Researcher: The target is Excisionase, with this sequence: MPLTKLDIRPITPPANWRMDLGGKTWTITDVAKELHRKVDYVKDNVIKPNRLQLDAEHGGPVRWSKGHGSPYLIKAREMSYWIDKNWQQIQKGGWS

The binder starts as: SPHETLAELQRRLRRESKDSSPDKVWKRNKPHIKRLKRENRRRLREEEEAARSGGAAALALAAQ

Co-folded model of the target and the binder:
Amino acid sequence: MPLTKLDIRPITPPANWRMDLGGKTWTITDVAKELHRKVDYVKDNVIKPNRLQLDAEHGGPVRWSKGHGSPYLIKAREMSYWIDKNWQQIQKGGWS
Amino acid sequence: SPHETLAELQRRLRRESKDSSPDKVWKRNKPHIKRLKRENRRRLREEEEAARSGGAAALALAAQ
């Protein structure tokens, strides 16, 4: 039995983290603006590859699109925290 | 892999998403992901049950 529990947990920023974003909903366009990247880059290199952590079904900040024009709806404060923790990997265009 | 942890799975999904579209990577791994999620929920319930039983034993011991 592995010593480490499965670590899918809600992303919980510190209490004082970006309180201006509390309760706000972002779209992919908003995330793209935060990262100074194109929407397709964010979708294909940031959001989708990290679905295990980011999907709201797993405690993440992203309600996944159901397809057919349904938007991704993103908890802004939590997503901004995740972006901060992963900034270098995001800007390198890949994860290792 | 039947012994892959969630951390290992996350790294593999990220790696595979560089070689294939992320949607395709997710779809082909979905049955495995569902199995791991079920196993994780079962483990958390077992830990909660053990904590309750251990707590009951501790209360019984403290009552002596």

Modeller: All structures and binding effects here come from computer predictions rather than measurements.

Researcher: Could Q10I+W26E+E47H cost the binder some of its grip on the target?

Modeller: Yes, the predicted grip loosens greatly. In the parent sequence, Q10 hydrogen-bonds to target Q53, W26 rests against target R51, L52 and H58, and E47 forms a salt bridge with target K5. The variant has no reliable placement. Trading a broad aromatic ring for a charge may hurt, though any of these mutations could contribute.

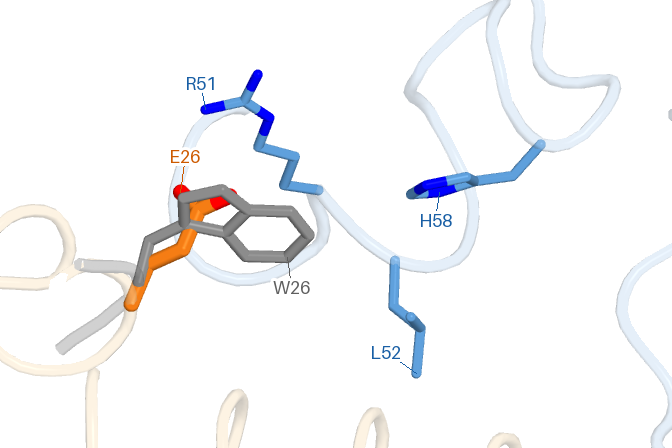
W26E overlaid on the earlier pose near target R51, L52 and H58, with the old side chain gray, the new one orange and target residues blue. In every panel, a dashed line is a polar contact in that particular model; the text counts only contacts that most of the models share.

Researcher: Would you keep the R14Q+I33W variant or drop it?

Modeller: Drop it; predicted binding suffers. Binder R14 hydrogen-bonds to target N50 and Q53 and lies against W95, while binder I33 only grazes target L52. The new arrangement is uncertain, but glutamine may lack arginine's reach, or tryptophan may be too bulky.

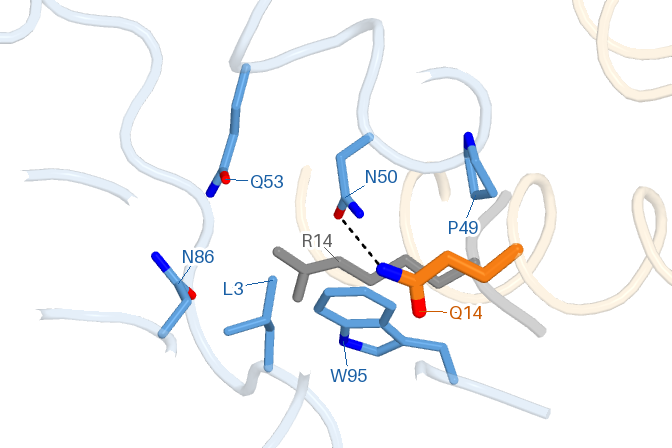
R14Q with target P49, N50, Q53 and W95.

Researcher: Characterise the binding outcome of L6A+S17V+P22A.

Modeller: Severely impaired binding is predicted. In the parent sequence, L6 meets target L6 and I8, S17 meets target P49, and P22 meets target D44 and K48. The alanines plausibly remove useful packing surface, although there is no dependable structure to check.

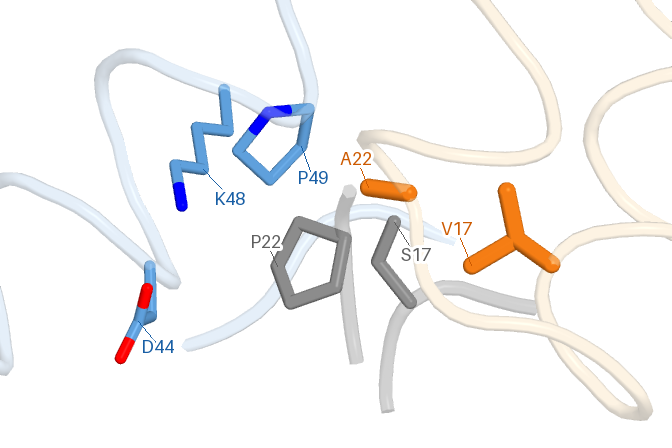
P22A and S17V with target D44, K48 and P49.

Researcher: What does R14M+L36I+L44A do to affinity?

Modeller: It sharply reduces predicted affinity and leaves the binder's placement unclear. Binder L36 has no lasting contact and L44 only brushes target K5, so suspicion falls on R14M. Methionine is long, but cannot reproduce arginine's hydrogen bonds to target N50 and Q53.

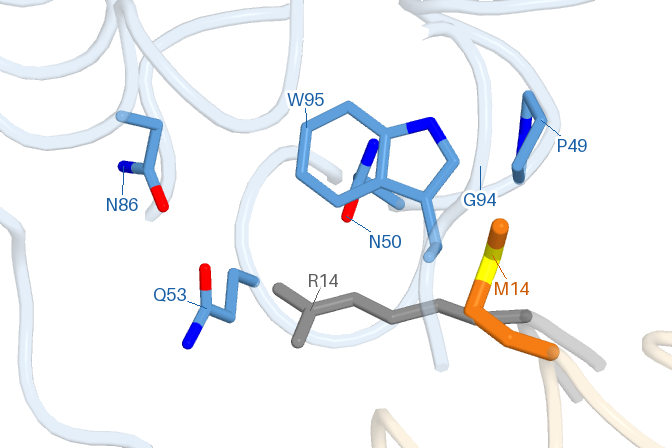
R14M with target P49, N50, Q53 and W95.

Researcher: Does L6Y+R14W+N40I favour binding or disfavour it?

Modeller: It disfavours predicted binding. Tyrosine may crowd the spot where leucine meets target L6 and I8, and tryptophan lacks the flexible, charged tip of binder R14. Binder N40 hardly reaches target L6 to begin with. The new contacts cannot be assigned with confidence.

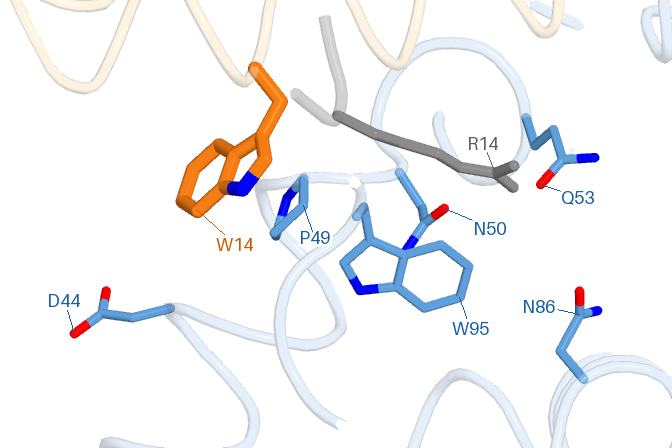
R14W with target P49, N50, Q53 and W95.

Researcher: Could P22F+R41E cost the binder some grip?

Modeller: No, the modelled grip tightens, and this becomes the parent sequence. In the binder's second helix, P22 touches target D44 and K48, whereas F22 lies against K48 and P49. An aromatic ring may suit lysine's hydrocarbon stem and proline's ring. Binder position 41 has no stable contact before or after, though its effect isn't separated.

Elsewhere, binder Q10 and L13 settle against target L52, and binder R14 trades its hydrogen bond to target Q53 for one to the P49 backbone. Binder Q10 and S17 lose their packing against target Q53 and P49, respectively.

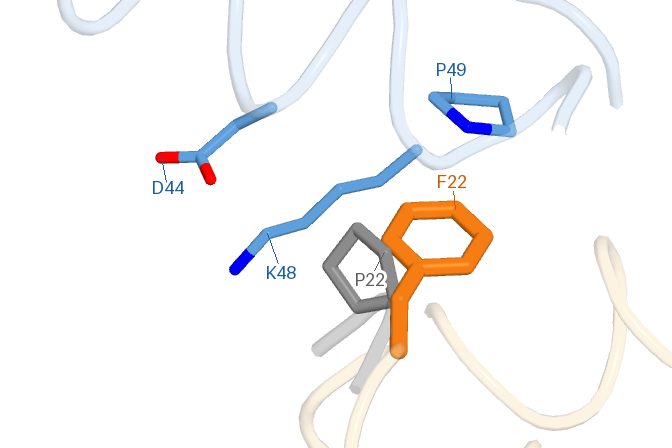
P22F with target D44, K48 and P49.

Researcher: Would you keep H3N+H32Q or drop it?

Modeller: Keep it; predicted binding improves, so both mutations join the parent sequence. Neither position, in a loop and the second helix respectively, engages the target before or after. Binder N40 gains packing against target I8, but the contacts don't explain how the mutations help.

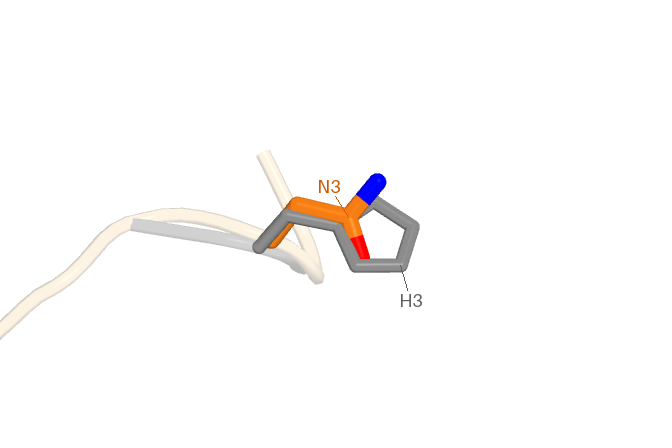
H3N, with no target residue close enough to draw.

Researcher: Characterise the outcome of Q10V+F22E.

Modeller: Greatly impaired binding is expected, with no trustworthy placement. Valine cannot make the hydrogen bond to target Q53 supplied by binder Q10, which also touches target L6 and L52. Glutamate removes the ring lying on target K48 and P49. Either loss could matter.

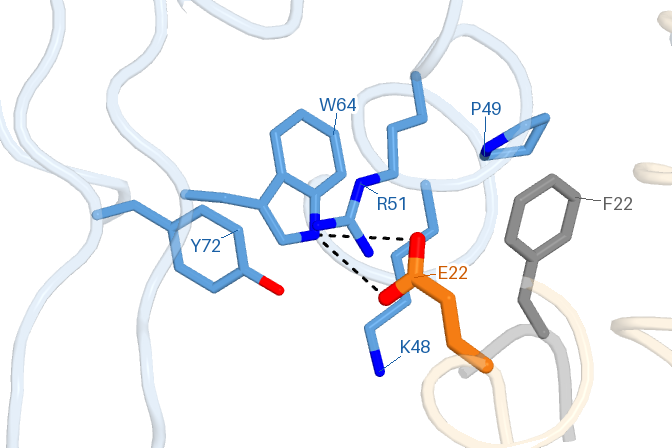
F22E with target K48, P49, R51 and W64.

Researcher: What does R28K+E39L do to affinity?

Modeller: It leaves predicted affinity about the same, so the parent sequence stays. Neither position holds the target in either version. Binder R11 and R14 pick up contacts with target S96, without evident benefit.

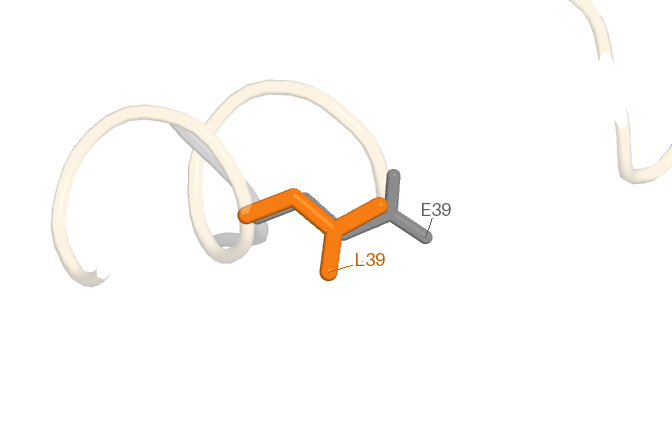
E39L, with no target residue near enough to show.

Researcher: Does F22S+L44E favour binding or disfavour it?

Modeller: It strongly disfavours binding in the prediction. Little S22 loses the ring's hold on target K48 and P49. Binder L44 leans on target R9, whereas E44 only skims R9 and L6, despite a charge that could attract arginine. Binder D23 also switches its salt bridge from target K48 to R51, and binder L9 leaves target L52. Lost nonpolar packing is a likely cause.

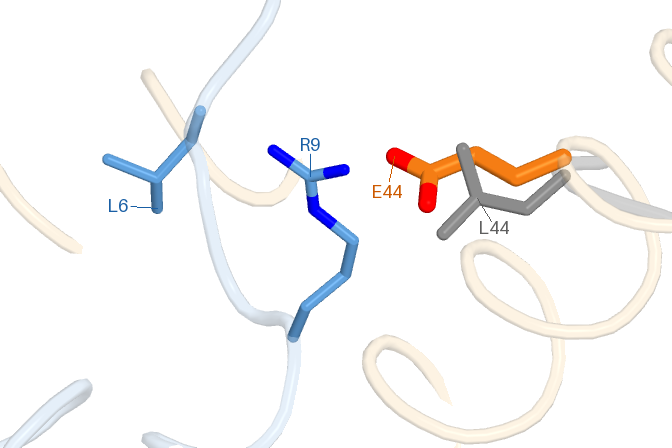
L44E with target L6 and R9, the old binder overlaid on the new pose.

Researcher: Could K18R+F22V cost the binder some grip?

Modeller: Yes, the predicted grip is far looser, and the bound arrangement is unresolved. Binder K18 has no regular partner on the target. Valine is nonpolar but probably too short to cover target K48 and P49, suggesting that hydrophobicity alone is insufficient.

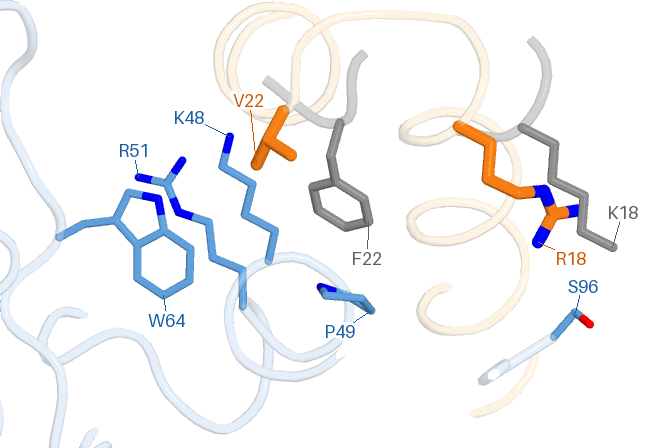
F22V and K18R with target K48, P49, R51, W64 and S96.

Researcher: Would you keep S21N+F22E or drop it?

Modeller: Drop it; modelled binding suffers. Binder loop position 21 stays unengaged. E22 still touches target K48 and adds a salt bridge to R51 and a hydrogen bond to W64, but gives up P49. Binder Q10 loses its bond to target Q53, and binder L9 leaves target L52. The new polar contacts apparently fail to compensate, perhaps because charged groups must shed water to pair.

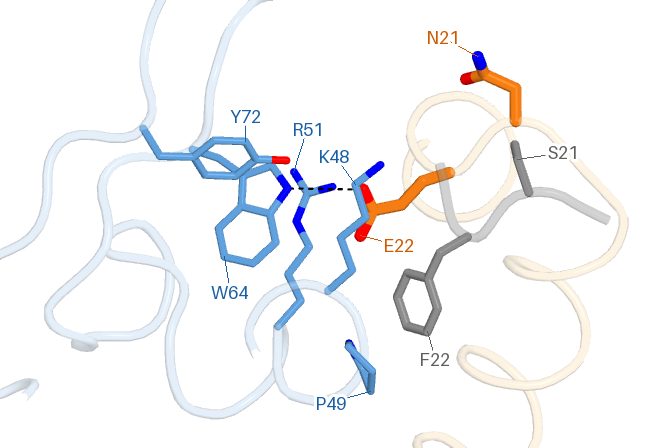
F22E and S21N with target K48, P49, R51 and W64.

Researcher: Characterise the outcome of F22Q+W26Q+N40M.

Modeller: Predicted binding is heavily impaired, with no credible placement. This step removes the aromatic rings covering target K48, P49, R51, L52 and H58. It also replaces binder N40, which hydrogen-bonds to the backbone of target I8, with a side chain ill suited to that job.

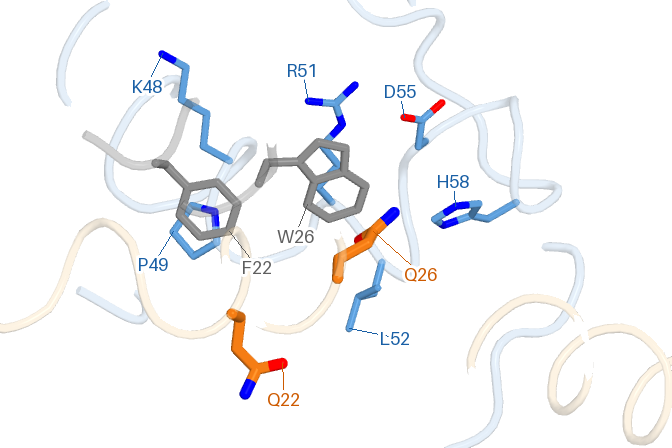
W26Q and F22Q overlaid on the earlier pose, with target K48, P49, R51, L52 and H58.

Researcher: What does L9A+D23P do to affinity?

Modeller: It greatly reduces computed affinity. In the parent sequence, L9 touches target L52 and D23 pairs with target K48. Alanine offers less surface, while proline removes the charge and may disturb the second helix. The variant's structure is too uncertain to distinguish these explanations.

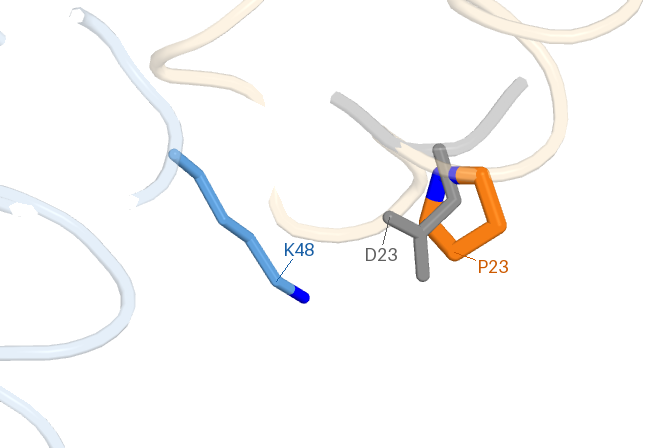
D23P overlaid on the earlier pose, with target K48.

Researcher: Does L13I+R28K+K37L favour binding or disfavour it?

Modeller: It favours predicted binding, and all three mutations enter the parent sequence. Binder K37 touches target H58 and hydrogen-bonds to the E57 backbone; L37 gives up that bond, keeps H58 and reaches target I8. That nonpolar match may explain the gain, though it isn't isolated. Binder I13 loses leucine's contact with target L52, and binder K28 stays unengaged. Binder R11 and R14 gain target S96, while binder L6, L9 and W26 shed some packing.

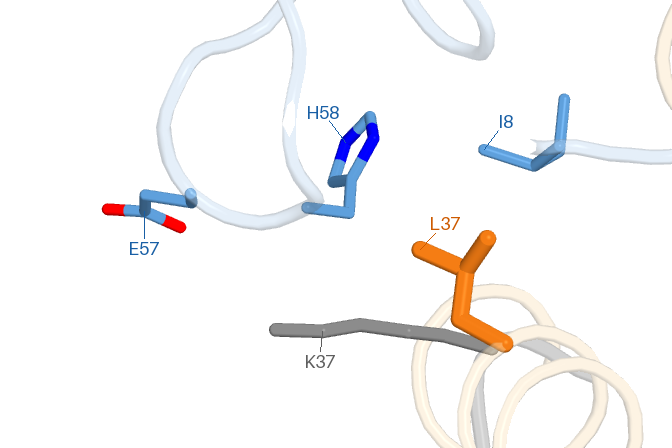
K37L with target I8, E57 and H58.

Researcher: Could E8G+F22R+I33V cost the binder some grip?

Modeller: Yes, the predicted grip loosens. Binder R22 loses target P49 and brings a positive charge beside target K48, which probably repels it. Binder position 8 remains out of contact, though glycine may destabilise the first helix. Position 33 merely shifts from grazing target L52 to grazing H58, and the contacts with target S96 disappear.

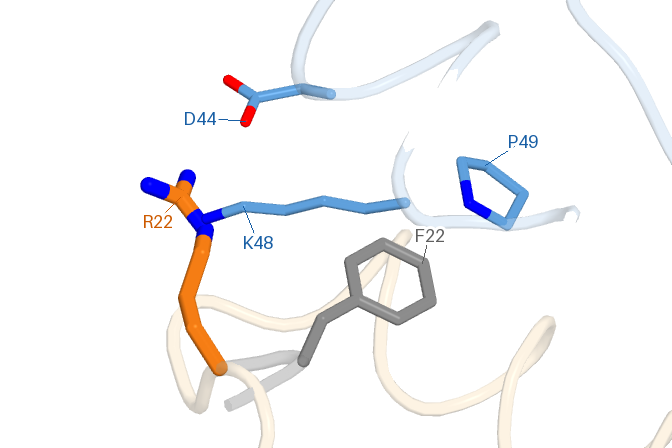
F22R with target D44, K48 and P49.

Researcher: Which design comes out best overall?

Modeller: The one carrying H3N+L13I+P22F+R28K+H32Q+K37L+R41E, which is predicted to bind far better than the start, with a confidently modelled interface.

Its sequence is: SPNETLAELQRRIRRESKDSSFDKVWKKNKPQIKRLLRENERRLREEEEAARSGGAAALALAAQ

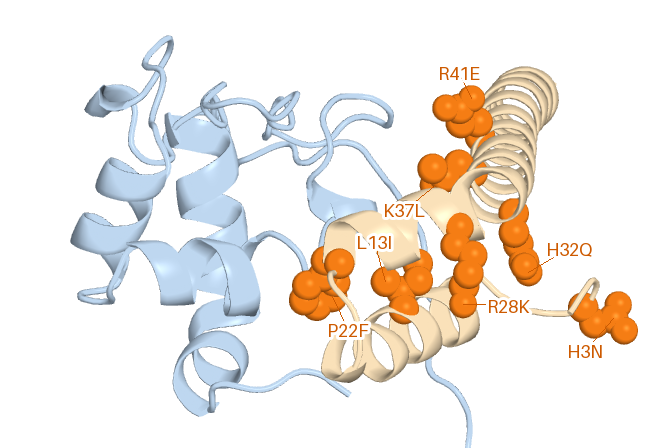
The whole final complex, with the target pale blue, the binder pale orange and side chains that differ from the start as orange spheres.

Researcher: What does this target want from a binder?

Modeller: The predictions favour aromatic side chains on the second helix: F22 against target K48 and P49, and W26 against target R51 and L52. On the first helix, they favour long hydrogen-bonding side chains: Q10 for target Q53, and R14 for target N50 and the P49 and S96 backbones, with packing against W95.

Around these, leucine appears to suit binder positions 6, 37 and 44, meeting target L6, the I8 and H58 patch, and R9, respectively. Binder N40 bonds to the target I8 backbone, while binder R43 and E47 form salt bridges with target D7 and R9.

The predictions argue against small, polar or charged replacements for F22, losing the W26 ring, and replacing Q10 or R14. Introducing proline or glycine into the helices also looks risky. Since every step combines mutations, these preferences are inferences, with phenylalanine at position 22 the best supported.